The surface this binder covers has two parts: a greasy N-terminal helix, rich in leucine, and a more mixed patch on the cysteine-rich region that follows. Both belong to a Kazal-like domain-containing protein from Sophophora.

The target sequence: MKLIILIAFLALLNLAKSQNCNNDCSRIGINFLCGKTVRNGREIRCTYRNPCEMHLHACQKREEWRKDTTGRCTRDSEECRR

The starting design, a 69-residue minibinder: SLDEMLKKIFEKQLRATVKEIIKNFAQNNLPYDEDSEEYKKIVKELEKIGEKIIKILIKIFLFFLKLFD

This is the structural model for those sequences.
């Protein structure tokens, strides 16, 4: 019985953790940044219009994106178009 | 004890979940850069609210465990 209670509460936590990629970036102005992530062992760098757009893309792709530098990347990775 | 072990398991997962929810909410809804003082201040306030919620949920969890003593 007590183990079943633990399992039920853990299941509720997992439901609460469910993500929706619903952030509305339409009101966020231009604030370019260079974001980076790792795909298949390779570092990917992409220019984003603002941090909101980077986090929206990260949510939609289920990837961890981080700010690398303020402003546009020197050179966007080819993978940025995917 | 069994109850203490179950509490520790639940609390560890609960704290990790709340931290992730706060991170996702802030990243998806705040207009600030993560390095900004405005962002950090808001996350800190969210963590205070999260701590209160954690304490309440632990009490509820322990109450249900007690029902099966």

The binder's two helices lie against the target's Ile5, Leu6, Phe9 and Leu13, while the loop between them reaches the target's Lys67. Each new design makes a swap or two in the best design so far, and only improvements carry forward. All structures and outcomes here are computed rather than measured, so read every effect on binding as a prediction.

The first design pairs L14Q with D35N. The binder's Leu14, in the first helix, rests on target Leu13, and its loop residue Asp35 forms a salt bridge with target Lys67. Gain, loss, or wash?

Result: A large predicted loss, with no reliable placement of the binder. Giving up a hydrophobic contact, a charge pair or both could be responsible.

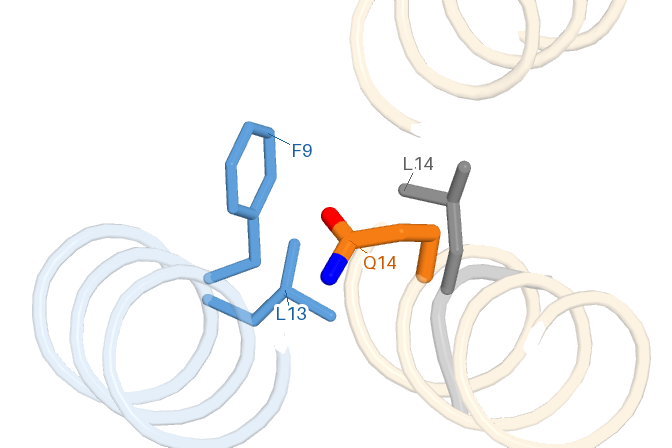
L14Q laid onto the earlier pose near target Phe9 and Leu13, with the old side chain gray, the new one orange and target residues blue. These views use one predicted model apiece and draw its polar contacts as dashes; the text counts only contacts that most of the models share.

The binder's Asp33, in the loop, also pairs with target Lys67. Does D33Y leave the binder holding the target better or worse?

Result: Better, by prediction, and D33Y carries forward. The tyrosine lies against the target's Asn31, Leu33, Pro51, Lys67 and Thr70, hydrogen bonding to Asn31 and the Phe32 backbone. A broad ring with a polar tip seems to suit this mixed patch better than a small charge.

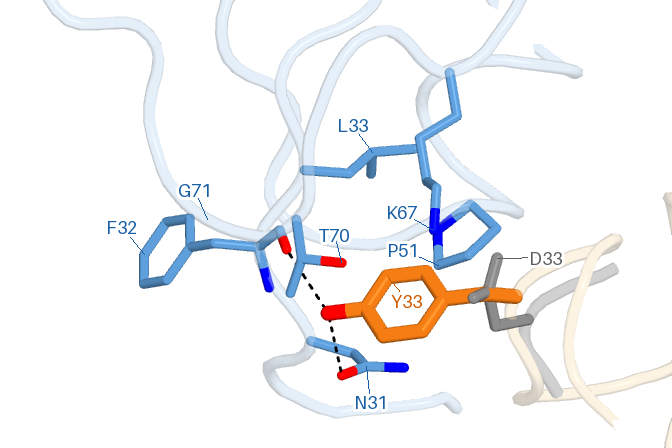
D33Y among target Asn31, Leu33, Pro51 and Lys67.

Near the end of the binder's second helix, Phe68 touches target Lys2 and Ile5. Does F68V impair binding?

Result: No, predicted binding is about the same. Valine touches both residues and target Met1, so a ring appears unnecessary here.

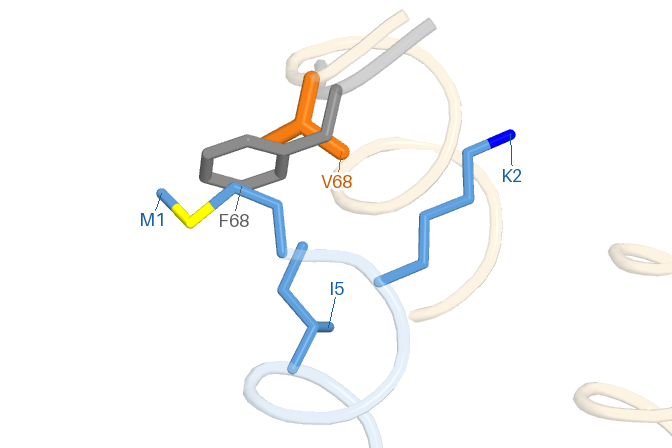
F68V beside target Met1, Lys2 and Ile5.

In the binder's first helix, Phe10 sits on target Phe9 and Leu13, while Asn24 grazes target Gln19. Is F10M with N24Q a gain, a loss, or a wash?

Result: A predicted wash. Methionine keeps both partners and glutamine settles against Gln19, though some packing elsewhere is lost. A long, flexible hydrophobic chain can apparently stand in for the ring.

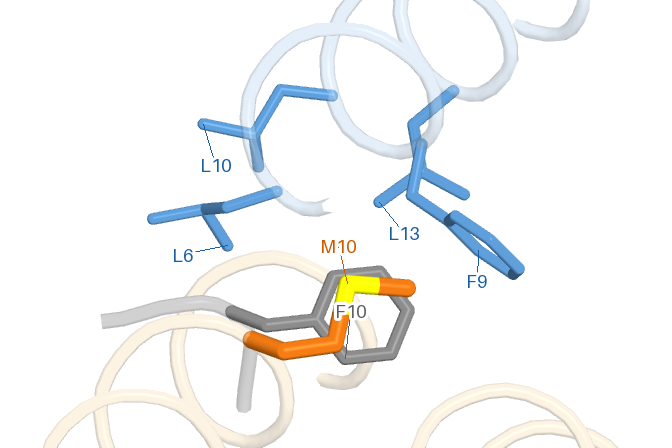
F10M with target Leu6, Phe9, Leu10 and Leu13.

Now N24Q, beside target Gln19, comes with E47K, at a second-helix position with no lasting target contact. Does this design bind better or worse than the best design so far?

Result: Neither; binding is modelled as about equal. The glutamine again rests on Gln19, and the lysine finds no steady partner, which may be why reversing the charge matters little.

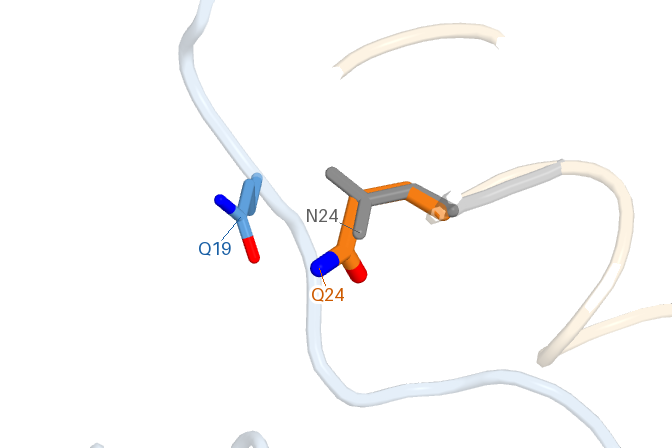
N24Q next to target Gln19.

On the binder's second helix, Phe61 covers target Ile5, Leu6 and Phe9, and Leu65 meets target Lys2 and Ile5. Do F61Y and L65I impair binding?

Result: No, predicted binding is left intact. Both new residues keep the same partners, as is plausible when ring replaces ring and one branched chain replaces another.

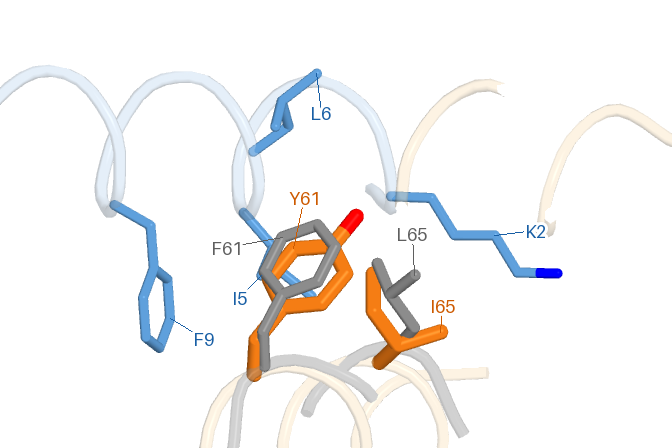
F61Y and L65I against target Lys2, Ile5, Leu6 and Phe9.

The binder's Lys23, in the first helix, has no steady partner in the best design so far, while Glu34 in its loop hydrogen bonds to target His55. A quick check on K23M with E34D: gain, loss, or wash?

Result: A predicted loss. Neither new residue holds a target contact, and the loop also lets go of target Asn31. Aspartate may be too short to reach His55, but the swaps are not tested separately.

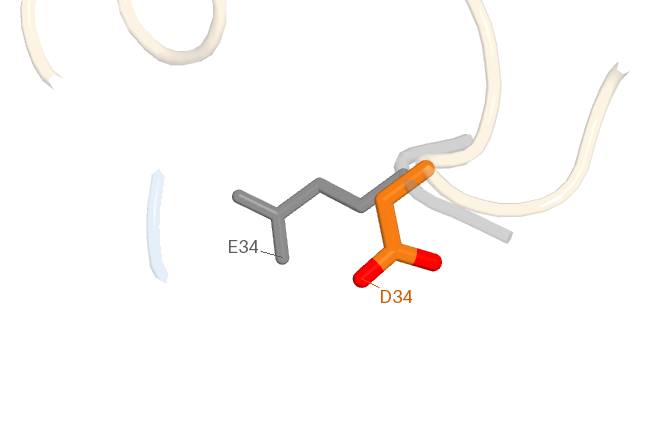
E34D, with the old binder laid onto the new pose and no target residue near enough to draw.

Q27E changes a first-helix glutamine lying on target His55, and Y33D removes the tyrosine spread between target Asn31 and Lys67. With both swaps, does the binder hold the target better or worse than the best design so far?

Result: Worse, in the prediction. The glutamate still touches His55 and the aspartate regains its salt bridge to Lys67, but the ring's contacts vanish, along with loop hydrogen bonds to target Asn31 and His55. Undoing D33Y is the likely cost, with Q27E's share unknown.

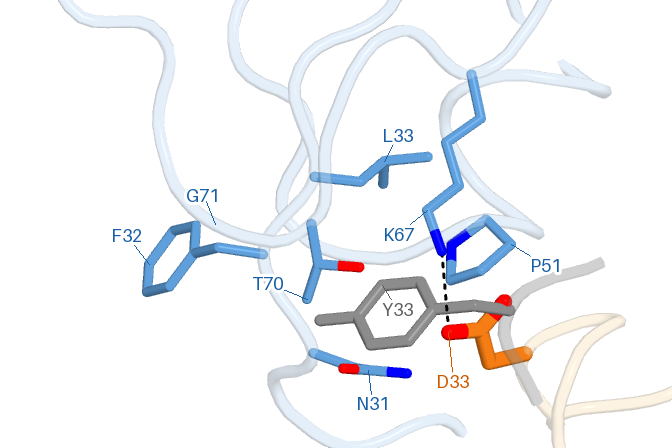
Y33D among target Asn31, Leu33, Pro51 and Lys67.

The binder's Asn24 only brushes target Gln19. Does N24Q alone impair binding?

Result: No, computed binding holds about level. Glutamine also just skims Gln19, suggesting a position at the rim of the interface.

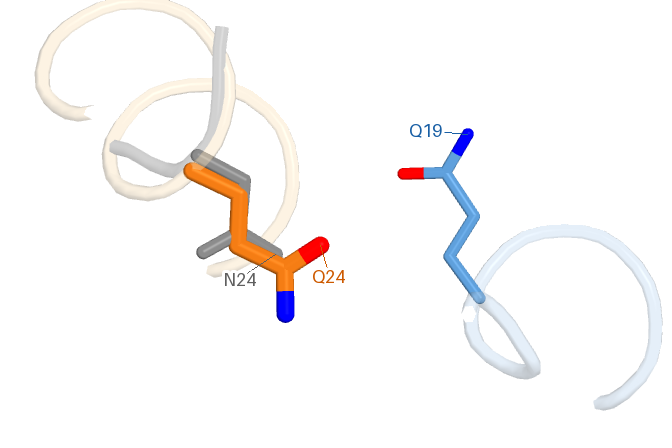
N24Q and target Gln19.

F10Q puts an amide where the binder's ring meets target Phe9 and Leu13. Gain, loss, or wash?

Result: A large predicted loss, and the binder no longer has a trustworthy pose. Glutamine is close in size to the tolerated methionine, so polarity is the likely problem: this oily surface offers an amide little in return for shedding water.

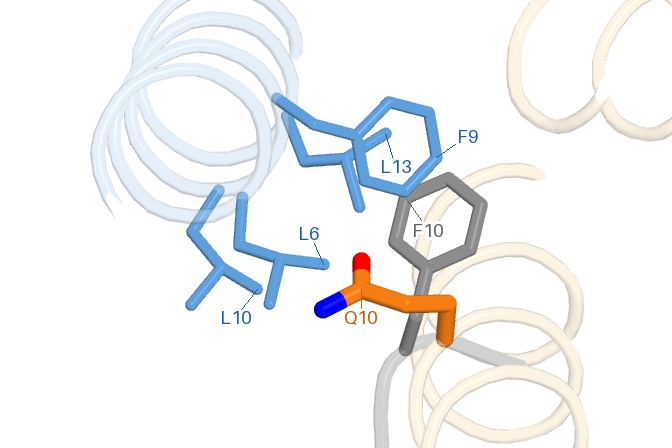
F10Q with target Leu6, Phe9, Leu10 and Leu13.

At the end of the binder's first helix, Asn28 touches and hydrogen bonds to target Asn23. Does the design bind better or worse with N28Y?

Result: Far better, by prediction, so N28Y joins D33Y. Tyrosine still touches Asn23 and extends over target Cys52, His55 and Leu56, hydrogen bonding to the His55 backbone. It probably helps by covering a stretch of target helix that asparagine cannot reach.

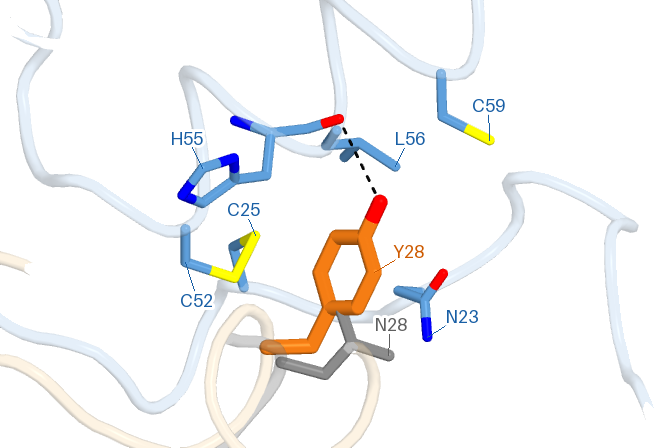
N28Y with target Asn23, Cys52, His55 and Leu56.

With that tyrosine a helical turn away, the binder's Asn24 still grazes target Gln19. Does N24Q impair binding now?

Result: No, predicted binding is about unchanged. Glutamine brushes target Lys17, Ser18 and Gln19, apparently too lightly to matter.

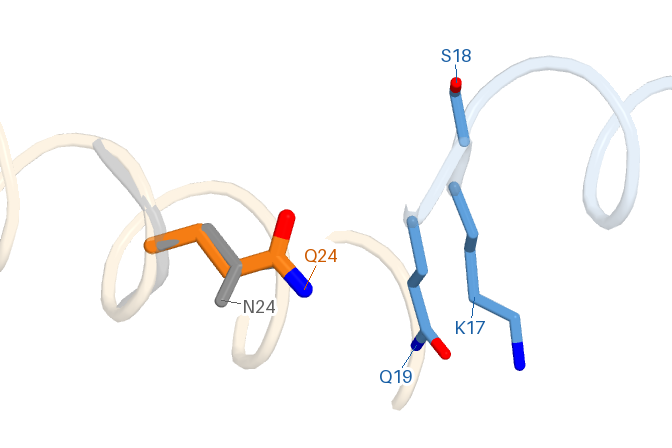
N24Q near target Lys17, Ser18 and Gln19.

The binder's Tyr33 lies across target Asn31, Leu33, Pro51, Lys67 and Thr70. Is Y33R a gain, a loss, or a wash?

Result: A large predicted loss. Arginine makes only glancing contact with Asn31 and Lys67, and the binder's Asp35 loses its salt bridge. Besides lacking the ring, arginine may be repelled by the positive Lys67.

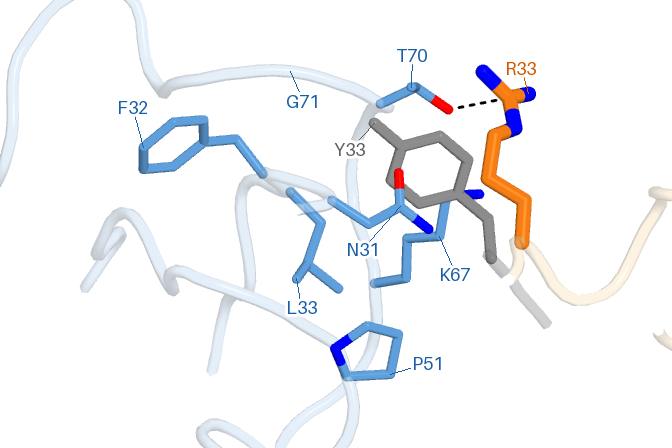
Y33R among target Asn31, Leu33, Pro51 and Lys67.

Neither Glu20 in the binder's first helix nor Ser36 in its loop steadily touches the target in the best design so far. Do E20V and S36D leave the binder with a better or worse grip on the target?

Result: Better, as modelled, and both are kept. Valine grazes target Lys17, and aspartate has no steady partner. The binder's Tyr33 trades its contacts with target Asn31 and Phe32 for Met54 and a hydrogen bond to the Lys67 backbone. The swapped residues' own contacts do not explain the gain, and neither can be singled out.

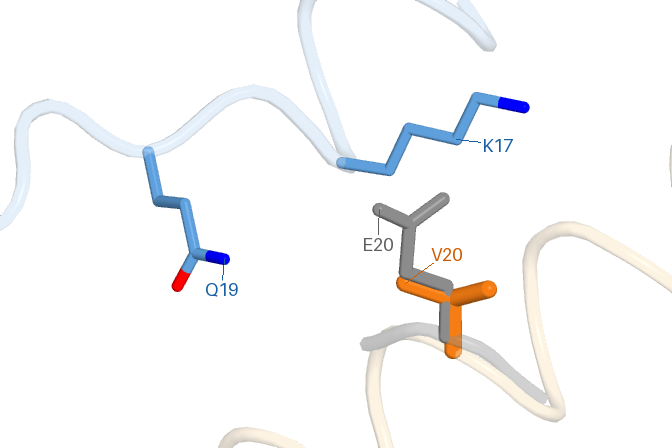
E20V near target Lys17 and Gln19.

The binder's Asp35 lies against target Lys67 and pairs with its charge. Does D35N alone impair binding?

Result: Yes, predicted binding is badly impaired. Asparagine holds no steady contact, and the binder slips off target Asn31 and Leu56, though its Tyr32 picks up target Pro51. Since aspartate and asparagine are so alike in shape, the negative charge probably anchors the loop.

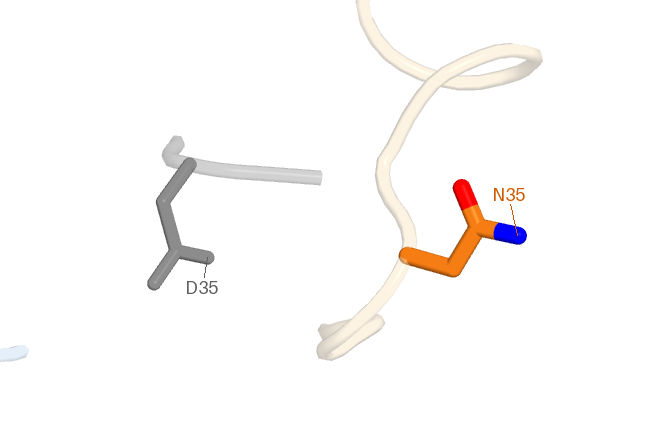
D35N, with the old binder laid onto the new pose and no target residue near enough to draw.

At the start of the binder's first helix, Asp3 forms a salt bridge with target Lys2, and Leu30 in its loop skims target Ile28. D3S with L30I: gain, loss, or wash?

Result: A large predicted loss. Serine offers Lys2 only a hydrogen bond, isoleucine has no lasting contact, and the binder's Tyr33 loses target Met54 and its bond to the Lys67 backbone. The missing charge, a disturbed loop or both may be to blame.

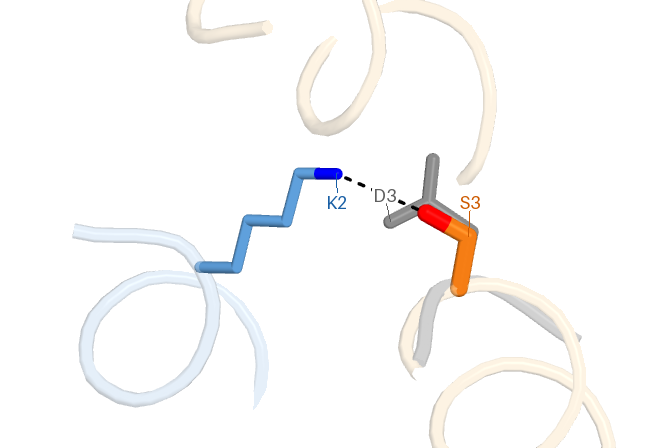
D3S beside target Lys2, with the old binder laid onto the new pose.

The binder's Phe68 now rests on target Met1, Lys2 and Ile5. Does the design with F68Y bind the target better or worse than the best design so far?

Result: Neither; predicted binding looks about equal. Tyrosine touches the same residues, as valine does, so this position seems permissive.

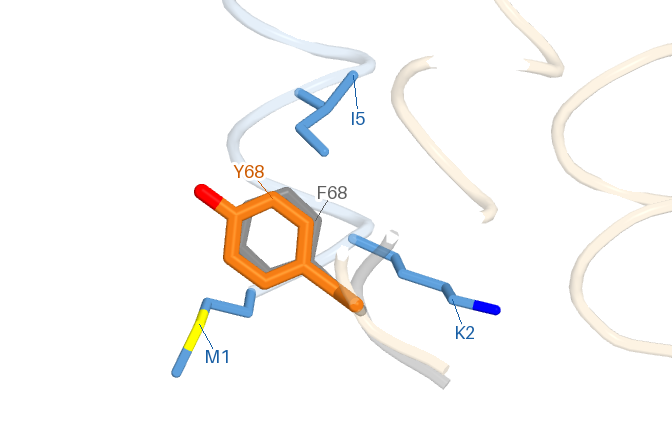
F68Y beside target Met1, Lys2 and Ile5.

F10L places a smaller hydrophobic side chain where the binder's Phe10 touches target Phe9 and Leu13. Does it impair binding?

Result: Yes, binding is predicted to weaken. Leucine meets target Leu6 and Phe9 but misses Leu13. The binder's Ile21 also leaves target Ala16 and Lys17, and its Ile60 leaves Phe9. Given that methionine is tolerated, this position seems to need reach as well as greasiness.

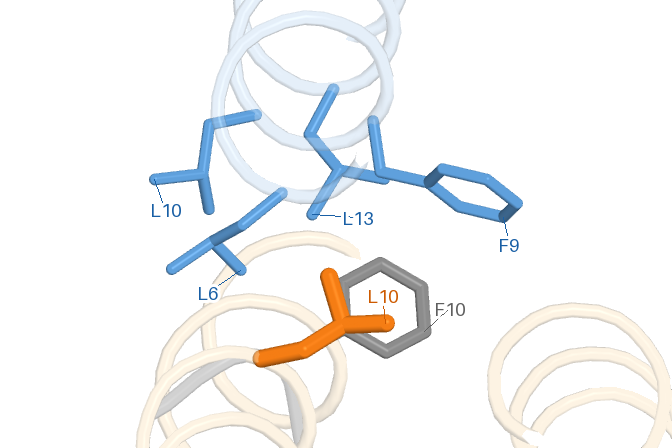
F10L with target Leu6, Phe9, Leu10 and Leu13.

The best design overall carries E20V, N28Y, D33Y and S36D. It has a confidently modelled interface and is predicted to bind far better than the start.

Its sequence: SLDEMLKKIFEKQLRATVKVIIKNFAQYNLPYYEDDEEYKKIVKELEKIGEKIIKILIKIFLFFLKLFD

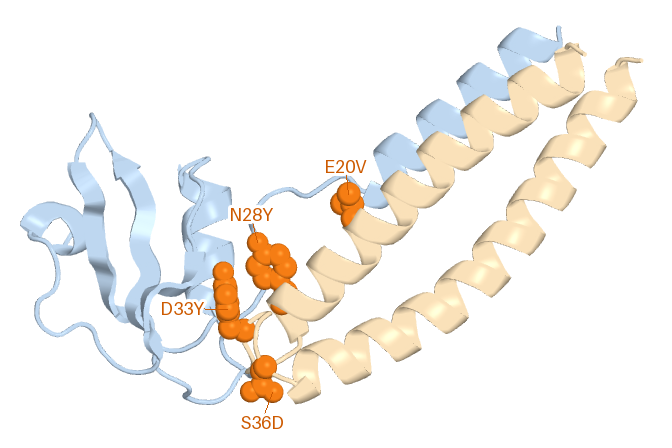
The final complex, with the target pale blue, the binder pale orange and side chains that differ from the start as orange spheres.

So what does this target want? Along its N-terminal helix, the predictions favor a hydrophobic binder face, with a side chain at position 10 long enough to span target Phe9 and Leu13. Phenylalanine or methionine serves, while leucine falls short and glutamine fares far worse. Binder positions 61, 65 and 68 accept the aromatic and aliphatic alternatives tried, and lengthening position 24 to glutamine buys nothing.

On the mixed patch, the predictions favor tyrosines at binder positions 28 and 33, each combining broad packing with a hydrogen bond to the target backbone, and a negative charge at 35 facing target Lys67. They argue against arginine or aspartate at 33 and against neutralizing 35. On the weaker evidence of paired swaps, they also favor Val20 with Asp36 in the binder, and leaving its Asp3, Lys23, Leu30 and Glu34 alone.